The binder, a nanobody, covered a patch of loops, strands and short helical turns on a CSD domain-containing protein from unclassified Candidatus Omnitrophota. All structures and effects on binding described here were computed, and none was measured.

Target sequence: MQVGTISKIFHDGEYGKITTRNGQEAHFHKGCLWNTEFEELKEGQGVEFEIQPSYKGHLAFQIRLYIEEIGI

Starting binder: QVQLQESGGGLVQAGGSLRLSCAASERLDDNYIVGWFRQAPGREREFLAQIFWRDGIAYYAESVKDRTTISRDNAKNTVYLEMNNLNADDTGIYFCAANRRRSSRGSPPEDYWGQGTQVTVSS

A model of the two together, with the target as the first chain:
Amino acid sequence: MQVGTISKIFHDGEYGKITTRNGQEAHFHKGCLWNTEFEELKEGQGVEFEIQPSYKGHLAFQIRLYIEEIGI
Amino acid sequence: QVQLQESGGGLVQAGGSLRLSCAASERLDDNYIVGWFRQAPGREREFLAQIFWRDGIAYYAESVKDRTTISRDNAKNTVYLEMNNLNADDTGIYFCAANRRRSSRGSPPEDYWGQGTQVTVSS
């Protein structure tokens, strides 16, 4: 499980990109989402995910939104 | 609250197939996603496949996608996992999980987990 930020959303193609905290890039499509809908995503949102290799580089899957809050 | 019950585990010969079921206690609506996971002794839990309830579109872990099928039966409120060409590395506890994906105003939705069903692959 890694953490990162939704860095780009390509609404027409229903896919996007995540930048990890280490500065690496992974891509995803709507089928990779777990606890959220593609239409609910916003650039800048924090996410947790797993990475697997693909011919296009790193594919993020099991993507979960998380809220980094103190308390609650 | 949704409860999930796995069935269909047991002893399977190497080279054979497993066919697991995951029955939900309540009708799943279009906001649900359901997935299958497994955990071998001494290892972390591993994602296998997920399926969107709305349209039945599935997604698979690369390591198993060539021999694995997830499917659903809307009328029976049940999700299935079929995996072929089993070997000893497939031995473990198989879990289904679900998440009701709704607008995330506040805390993200929590997962619902089944208790798991043991699959043991013999030579």

Residues are numbered sequentially along each chain, without antibody numbering. At the start, the target's W34 lay among binder residues from all three CDRs and the framework, with the target's charged E37 and R64 nearby. Each candidate was made from the parent, the best design at that point, and compared with it.

For R54F in CDR2, predicted binding was far lower. The arginine had formed a salt bridge with the target's E37, and with phenylalanine the binder could not be placed reliably. A bulky, nonpolar ring may have been hard to accommodate at this charged edge.

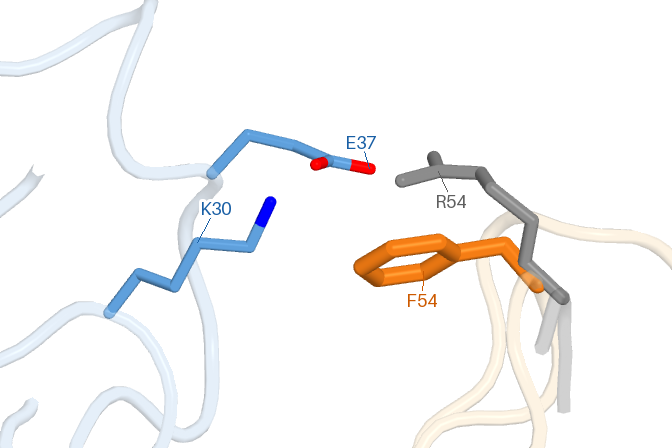
R54F overlaid on the parent's pose near target K30 and E37, with the old side chain gray, the new one orange and target residues blue. Only one of the repeated predictions is pictured each time, with dashes for its possible hydrogen bonds; a bond that most other predictions lack is treated as absent in the text.

R101N, S107A and D111Y, all in CDR3, were together predicted to be much worse. R101 had lain against the target's W34, N35 and E37, with a hydrogen bond to the T36 backbone and a salt bridge to E37. D111 had hydrogen-bonded to the target's W34 and paired with its R64, while S107 only grazed its I67. Both charged partners were removed at once and no dependable complex emerged, so the cause could not be narrowed down.

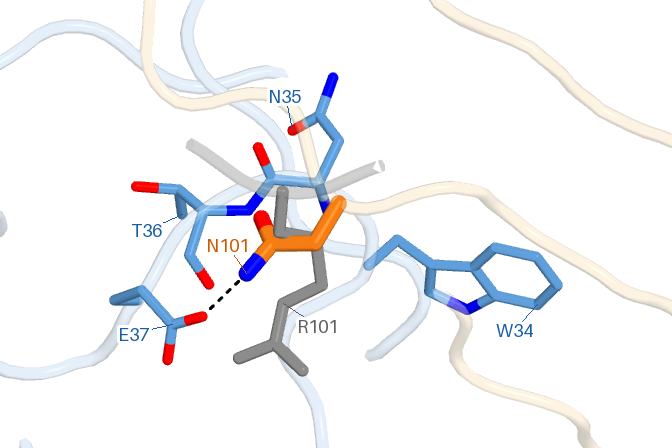
R101N beside target W34, N35, T36 and E37.

R101S alone produced much looser predicted binding than the parent, with no clear binding mode. Serine was presumably too short to follow arginine's path along the target loop from W34 to E37.

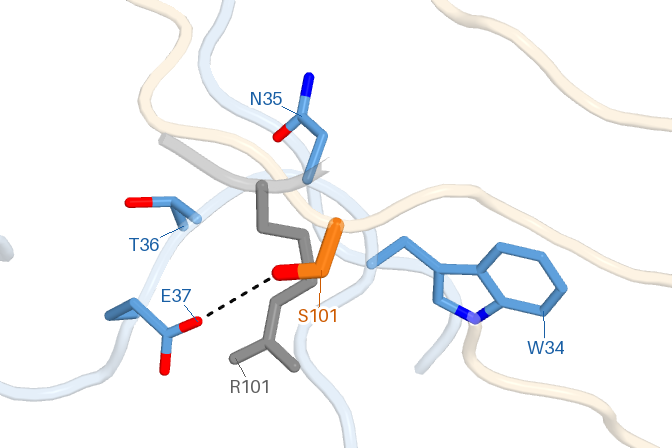
R101S beside target W34, N35, T36 and E37.

In the I33T, Y59R and S107Q variant, the modelled interaction was greatly weakened. I33 in CDR1 had rested on the target's W34, and Y59 in CDR2 had covered the target's H29, G31, C32 and L59. Making both more polar may have cost nonpolar packing, but the uncertain pose and the accompanying S107Q left the blame unassigned.

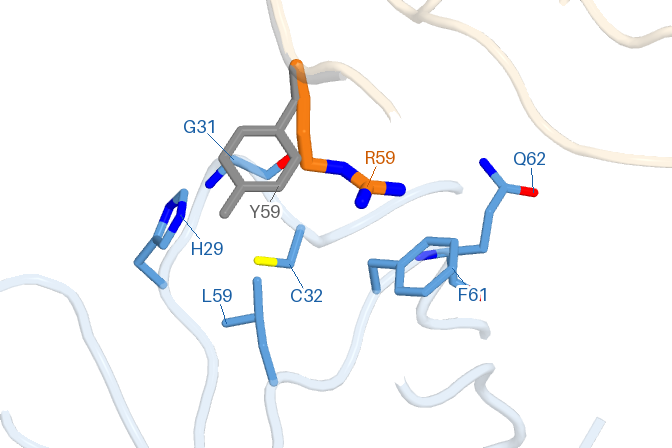
Y59R overlaid on the parent's pose near target H29, G31, C32, L59, F61 and Q62.

The binder was next changed by F52Y, A98I and N99G, and severe impairment was predicted. F52 in CDR2 had touched the target's G31. In CDR3, A98 had brushed the target's W34, and N99 had packed against W34 and N35. Added bulk or the lost asparagine could each have been responsible, and no trustworthy structure was available to distinguish them.

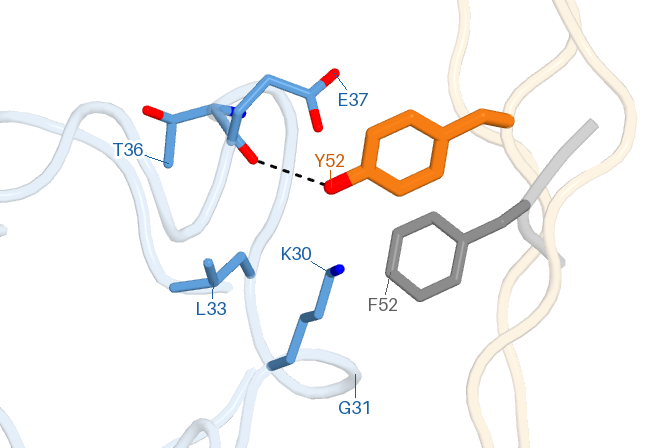
F52Y near target K30, G31, L33, T36 and E37.

For R54S, predicted binding was about steady, and the parent was kept. Serine gave up the salt bridge to the target's E37 and found no lasting replacement. That bridge therefore seemed dispensable, suggesting that the trouble with R54F had come from the ring itself.

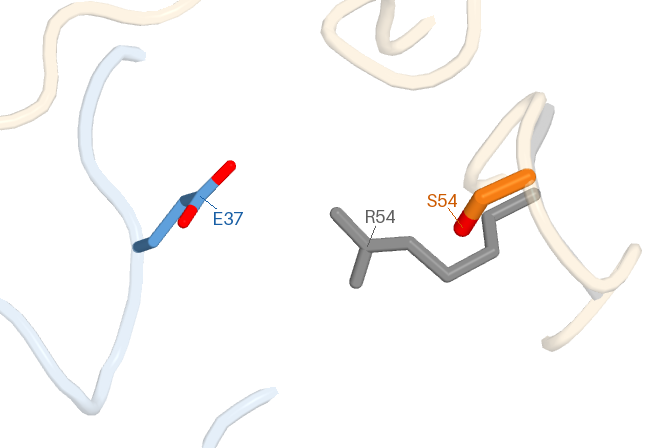
R54S near target E37.

N99F was computed to be much worse, and its placement on the target was unresolved. Asparagine had fitted against the target's W34 and N35, in a partly polar space that was probably too tight for phenylalanine.

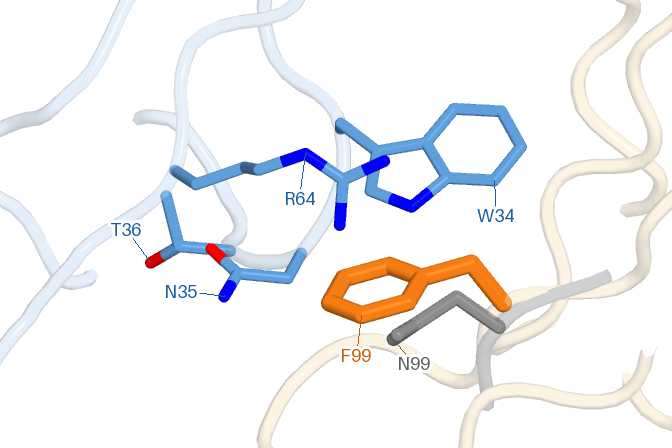
N99F overlaid on the parent's pose near target W34, N35, T36 and R64.

I33L, R101S and S107K together produced far looser modelled binding, without a settled pose. They altered the side chains facing the target's W34, its W34 to E37 loop and its I67, respectively. R101S had been very costly alone, so little could be learned about the other two.

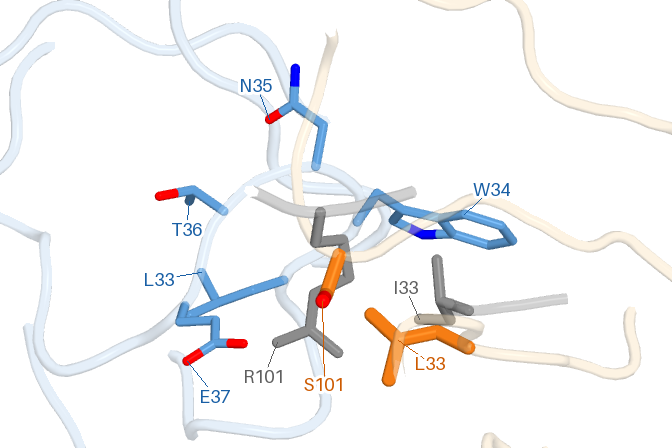
R101S and I33L near target L33, W34, N35, T36 and E37.

In the S107Q variant, the predicted interaction was roughly preserved, and the parent stayed. Like serine, glutamine only skimmed the target's I67. The binder's R101 lost its salt bridge to the target's E37 at no evident cost. This result also shifted suspicion in the earlier triple toward I33T or Y59R.

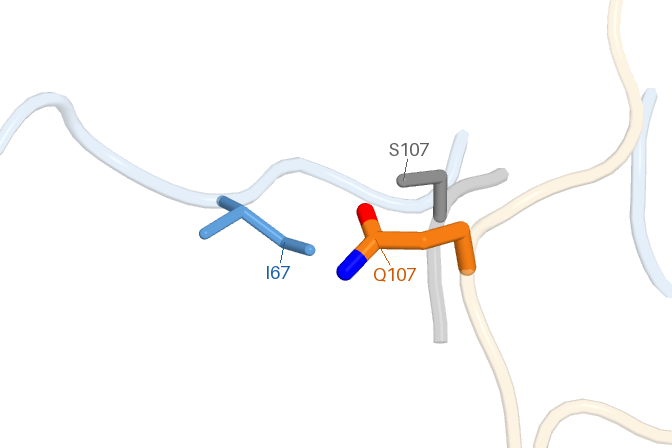
S107Q near target I67.

R101K was then introduced, and a large impairment followed in the prediction, with no credible complex. Lysine retained the positive charge, so charge alone was not enough. Arginine's flat guanidinium group, able both to pack and to donate several hydrogen bonds, probably suited the target's W34 to E37 loop better.

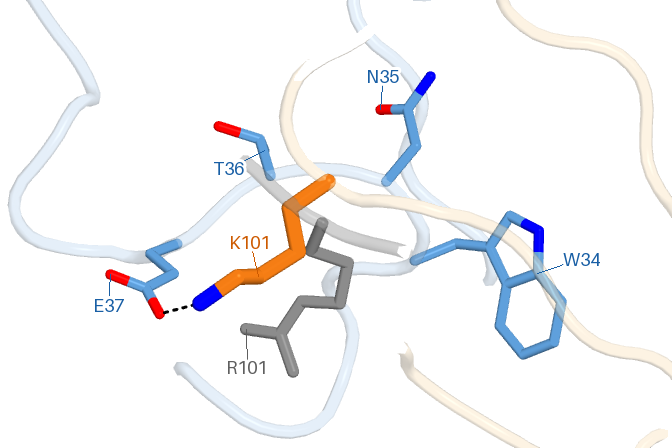
R101K beside target W34, N35, T36 and E37.

For I57L in CDR2, predicted binding was higher. Isoleucine had made no consistent contact, whereas leucine packed against the target's K30 in a helical turn. Branching farther from the backbone may have let it reach the lysine's nonpolar stem. This candidate became the parent.

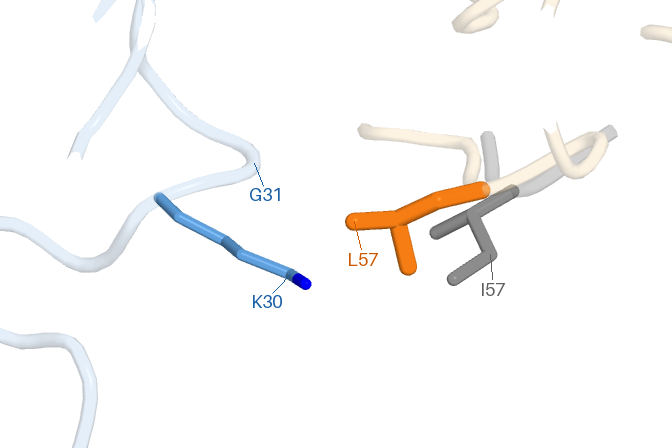
I57L near target K30 and G31.

G35H in CDR1 was predicted to be much worse. Glycine had been just within reach of the target's W34, and with histidine no reliable arrangement was found. The ring likely intruded on space the tryptophan needed.

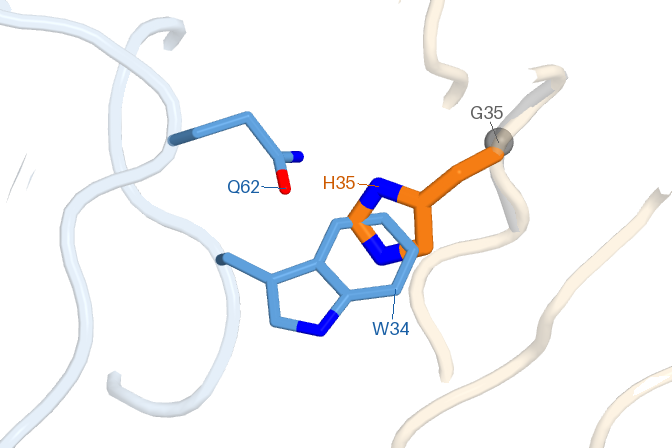
G35H overlaid on the parent's pose near target W34 and Q62.

D55E, Y59F and S104G together produced tighter predicted binding than the parent. In CDR2, D55 had lacked a steady partner, but the longer glutamate formed a salt bridge with the target's K30. F59 kept the tyrosine's packing on the target's H29, G31, C32, L59 and F61, while dropping the hydrogen bond it made to the target's Q52 in this parent. G104 in CDR3 came into faint contact with the target's E40.

Elsewhere, the binder's L57 gained packing on the target's G31, and its S103 on the target's E40. The binder's E62 stopped packing on the target's Q52, and the R101 bridge to the target's E37 was lost. All three mutations were carried forward, though this comparison could not divide the credit.

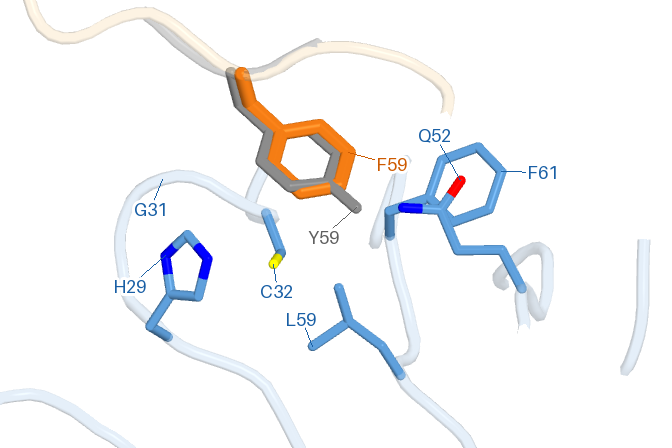
Y59F among target H29, G31, C32, Q52, L59 and F61.

In the F52L, F59Y and E110K variant, the computed interaction was sharply weakened. L52 lost the contact with the target's G31, and Y59 restored the hydrogen bond to the target's Q52. Position 110 in CDR3 had no regular partner before or after, while the binder's P108 came away from the target's L65. Any of the three mutations could have contributed.

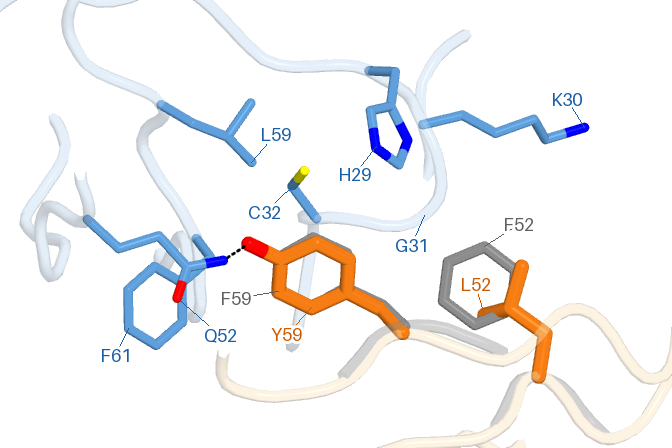
F59Y and F52L near target H29, K30, G31, C32, Q52, L59 and F61.

The parent was changed by R54S, F59Y and P109S, and the predicted result was heavy impairment. S54 again gave up the bridge to the target's E37, and S109 in CDR3 touched the target's N35 as lightly as proline had. Hydrogen bonds from Y59 to the target's Q52 and from the G104 backbone to the target's E40 did not compensate. F59Y was the mutation shared with the previous candidate.

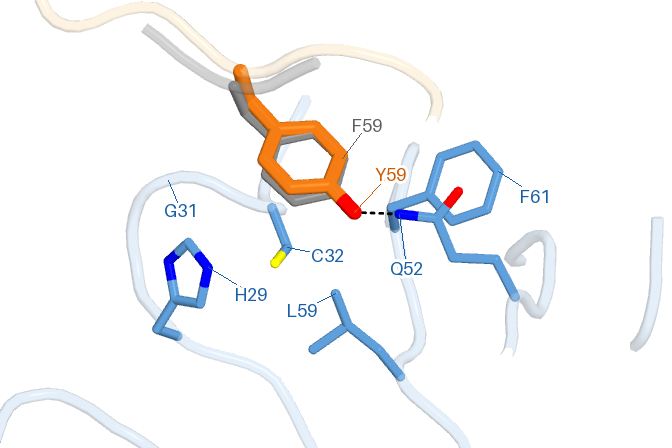
F59Y among target H29, G31, C32, Q52, L59 and F61.

For F59Y alone, predicted binding was far lower, enough to account for both preceding losses. The ring covered the same target residues and added the hydrogen bond to the target's Q52, so the contacts did not explain the drop. Burying a hydroxyl may have cost more than that bond returned, at least in this parent.

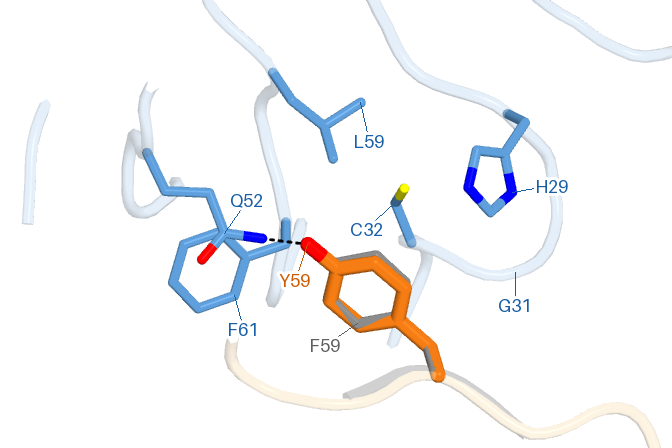
The single mutation F59Y among target H29, G31, C32, Q52, L59 and F61.

F52N was predicted to be better and was kept. Asparagine gave up phenylalanine's packing on the target's G31 and made no stable contact of its own, while the binder's R101 regained its salt bridge to the target's E37. The smaller, polar side chain may have let the neighboring loops settle, although the contacts did not establish this.

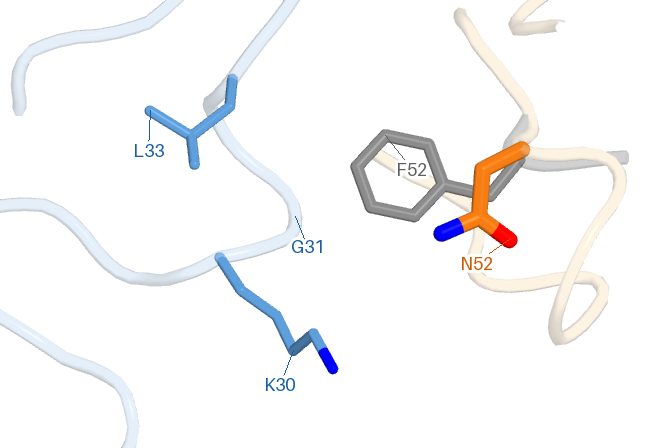
F52N near target K30, G31 and L33.

The best design overall carried F52N, D55E, I57L, Y59F and S104G. Its modelled interface was confident, and it was predicted to bind far better than the starting binder.

Final binder: QVQLQESGGGLVQAGGSLRLSCAASERLDDNYIVGWFRQAPGREREFLAQINWREGLAFYAESVKDRTTISRDNAKNTVYLEMNNLNADDTGIYFCAANRRRSGRGSPPEDYWGQGTQVTVSS

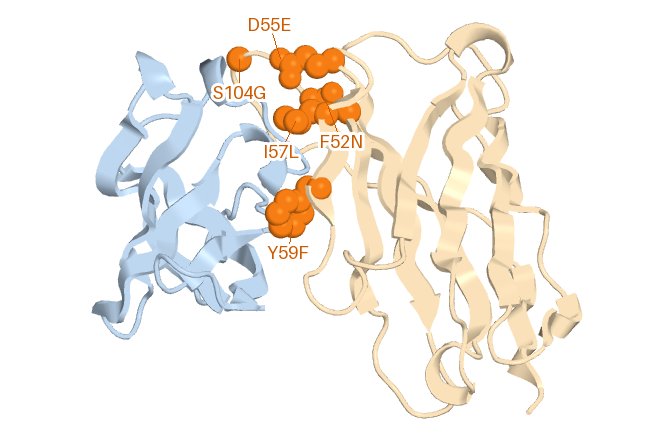
The final complex, with the target pale blue, the binder pale orange and side chains that differ from the start as orange spheres.

The predictions favored a binder that enclosed the target's W34 without crowding it, using I33, Q50, N99, R101 and D111 and leaving glycine at 35. Position 101 needed arginine, apparently for its shape as well as its charge, since both serine and lysine were very costly. Q50 hydrogen-bonded to the target's Q62 and the backbone of its G31 and L33, D111 paired with its R64, and framework F37 and F47 packed around its Q62, though none of these was varied alone.

Around the target's H29 to C32, the predictions favored phenylalanine at binder position 59, leucine at 57 and the small, polar asparagine at 52. Glutamate at 55 complemented the target's K30, but its benefit was never isolated, nor was that of G104. Positions 54 and 107 tolerated serine and glutamine, respectively, in the starting binder. The changes to avoid were rings at 35, 54 and 99, replacement of R101, and a return to tyrosine at 59, even with the extra hydrogen bond it offered.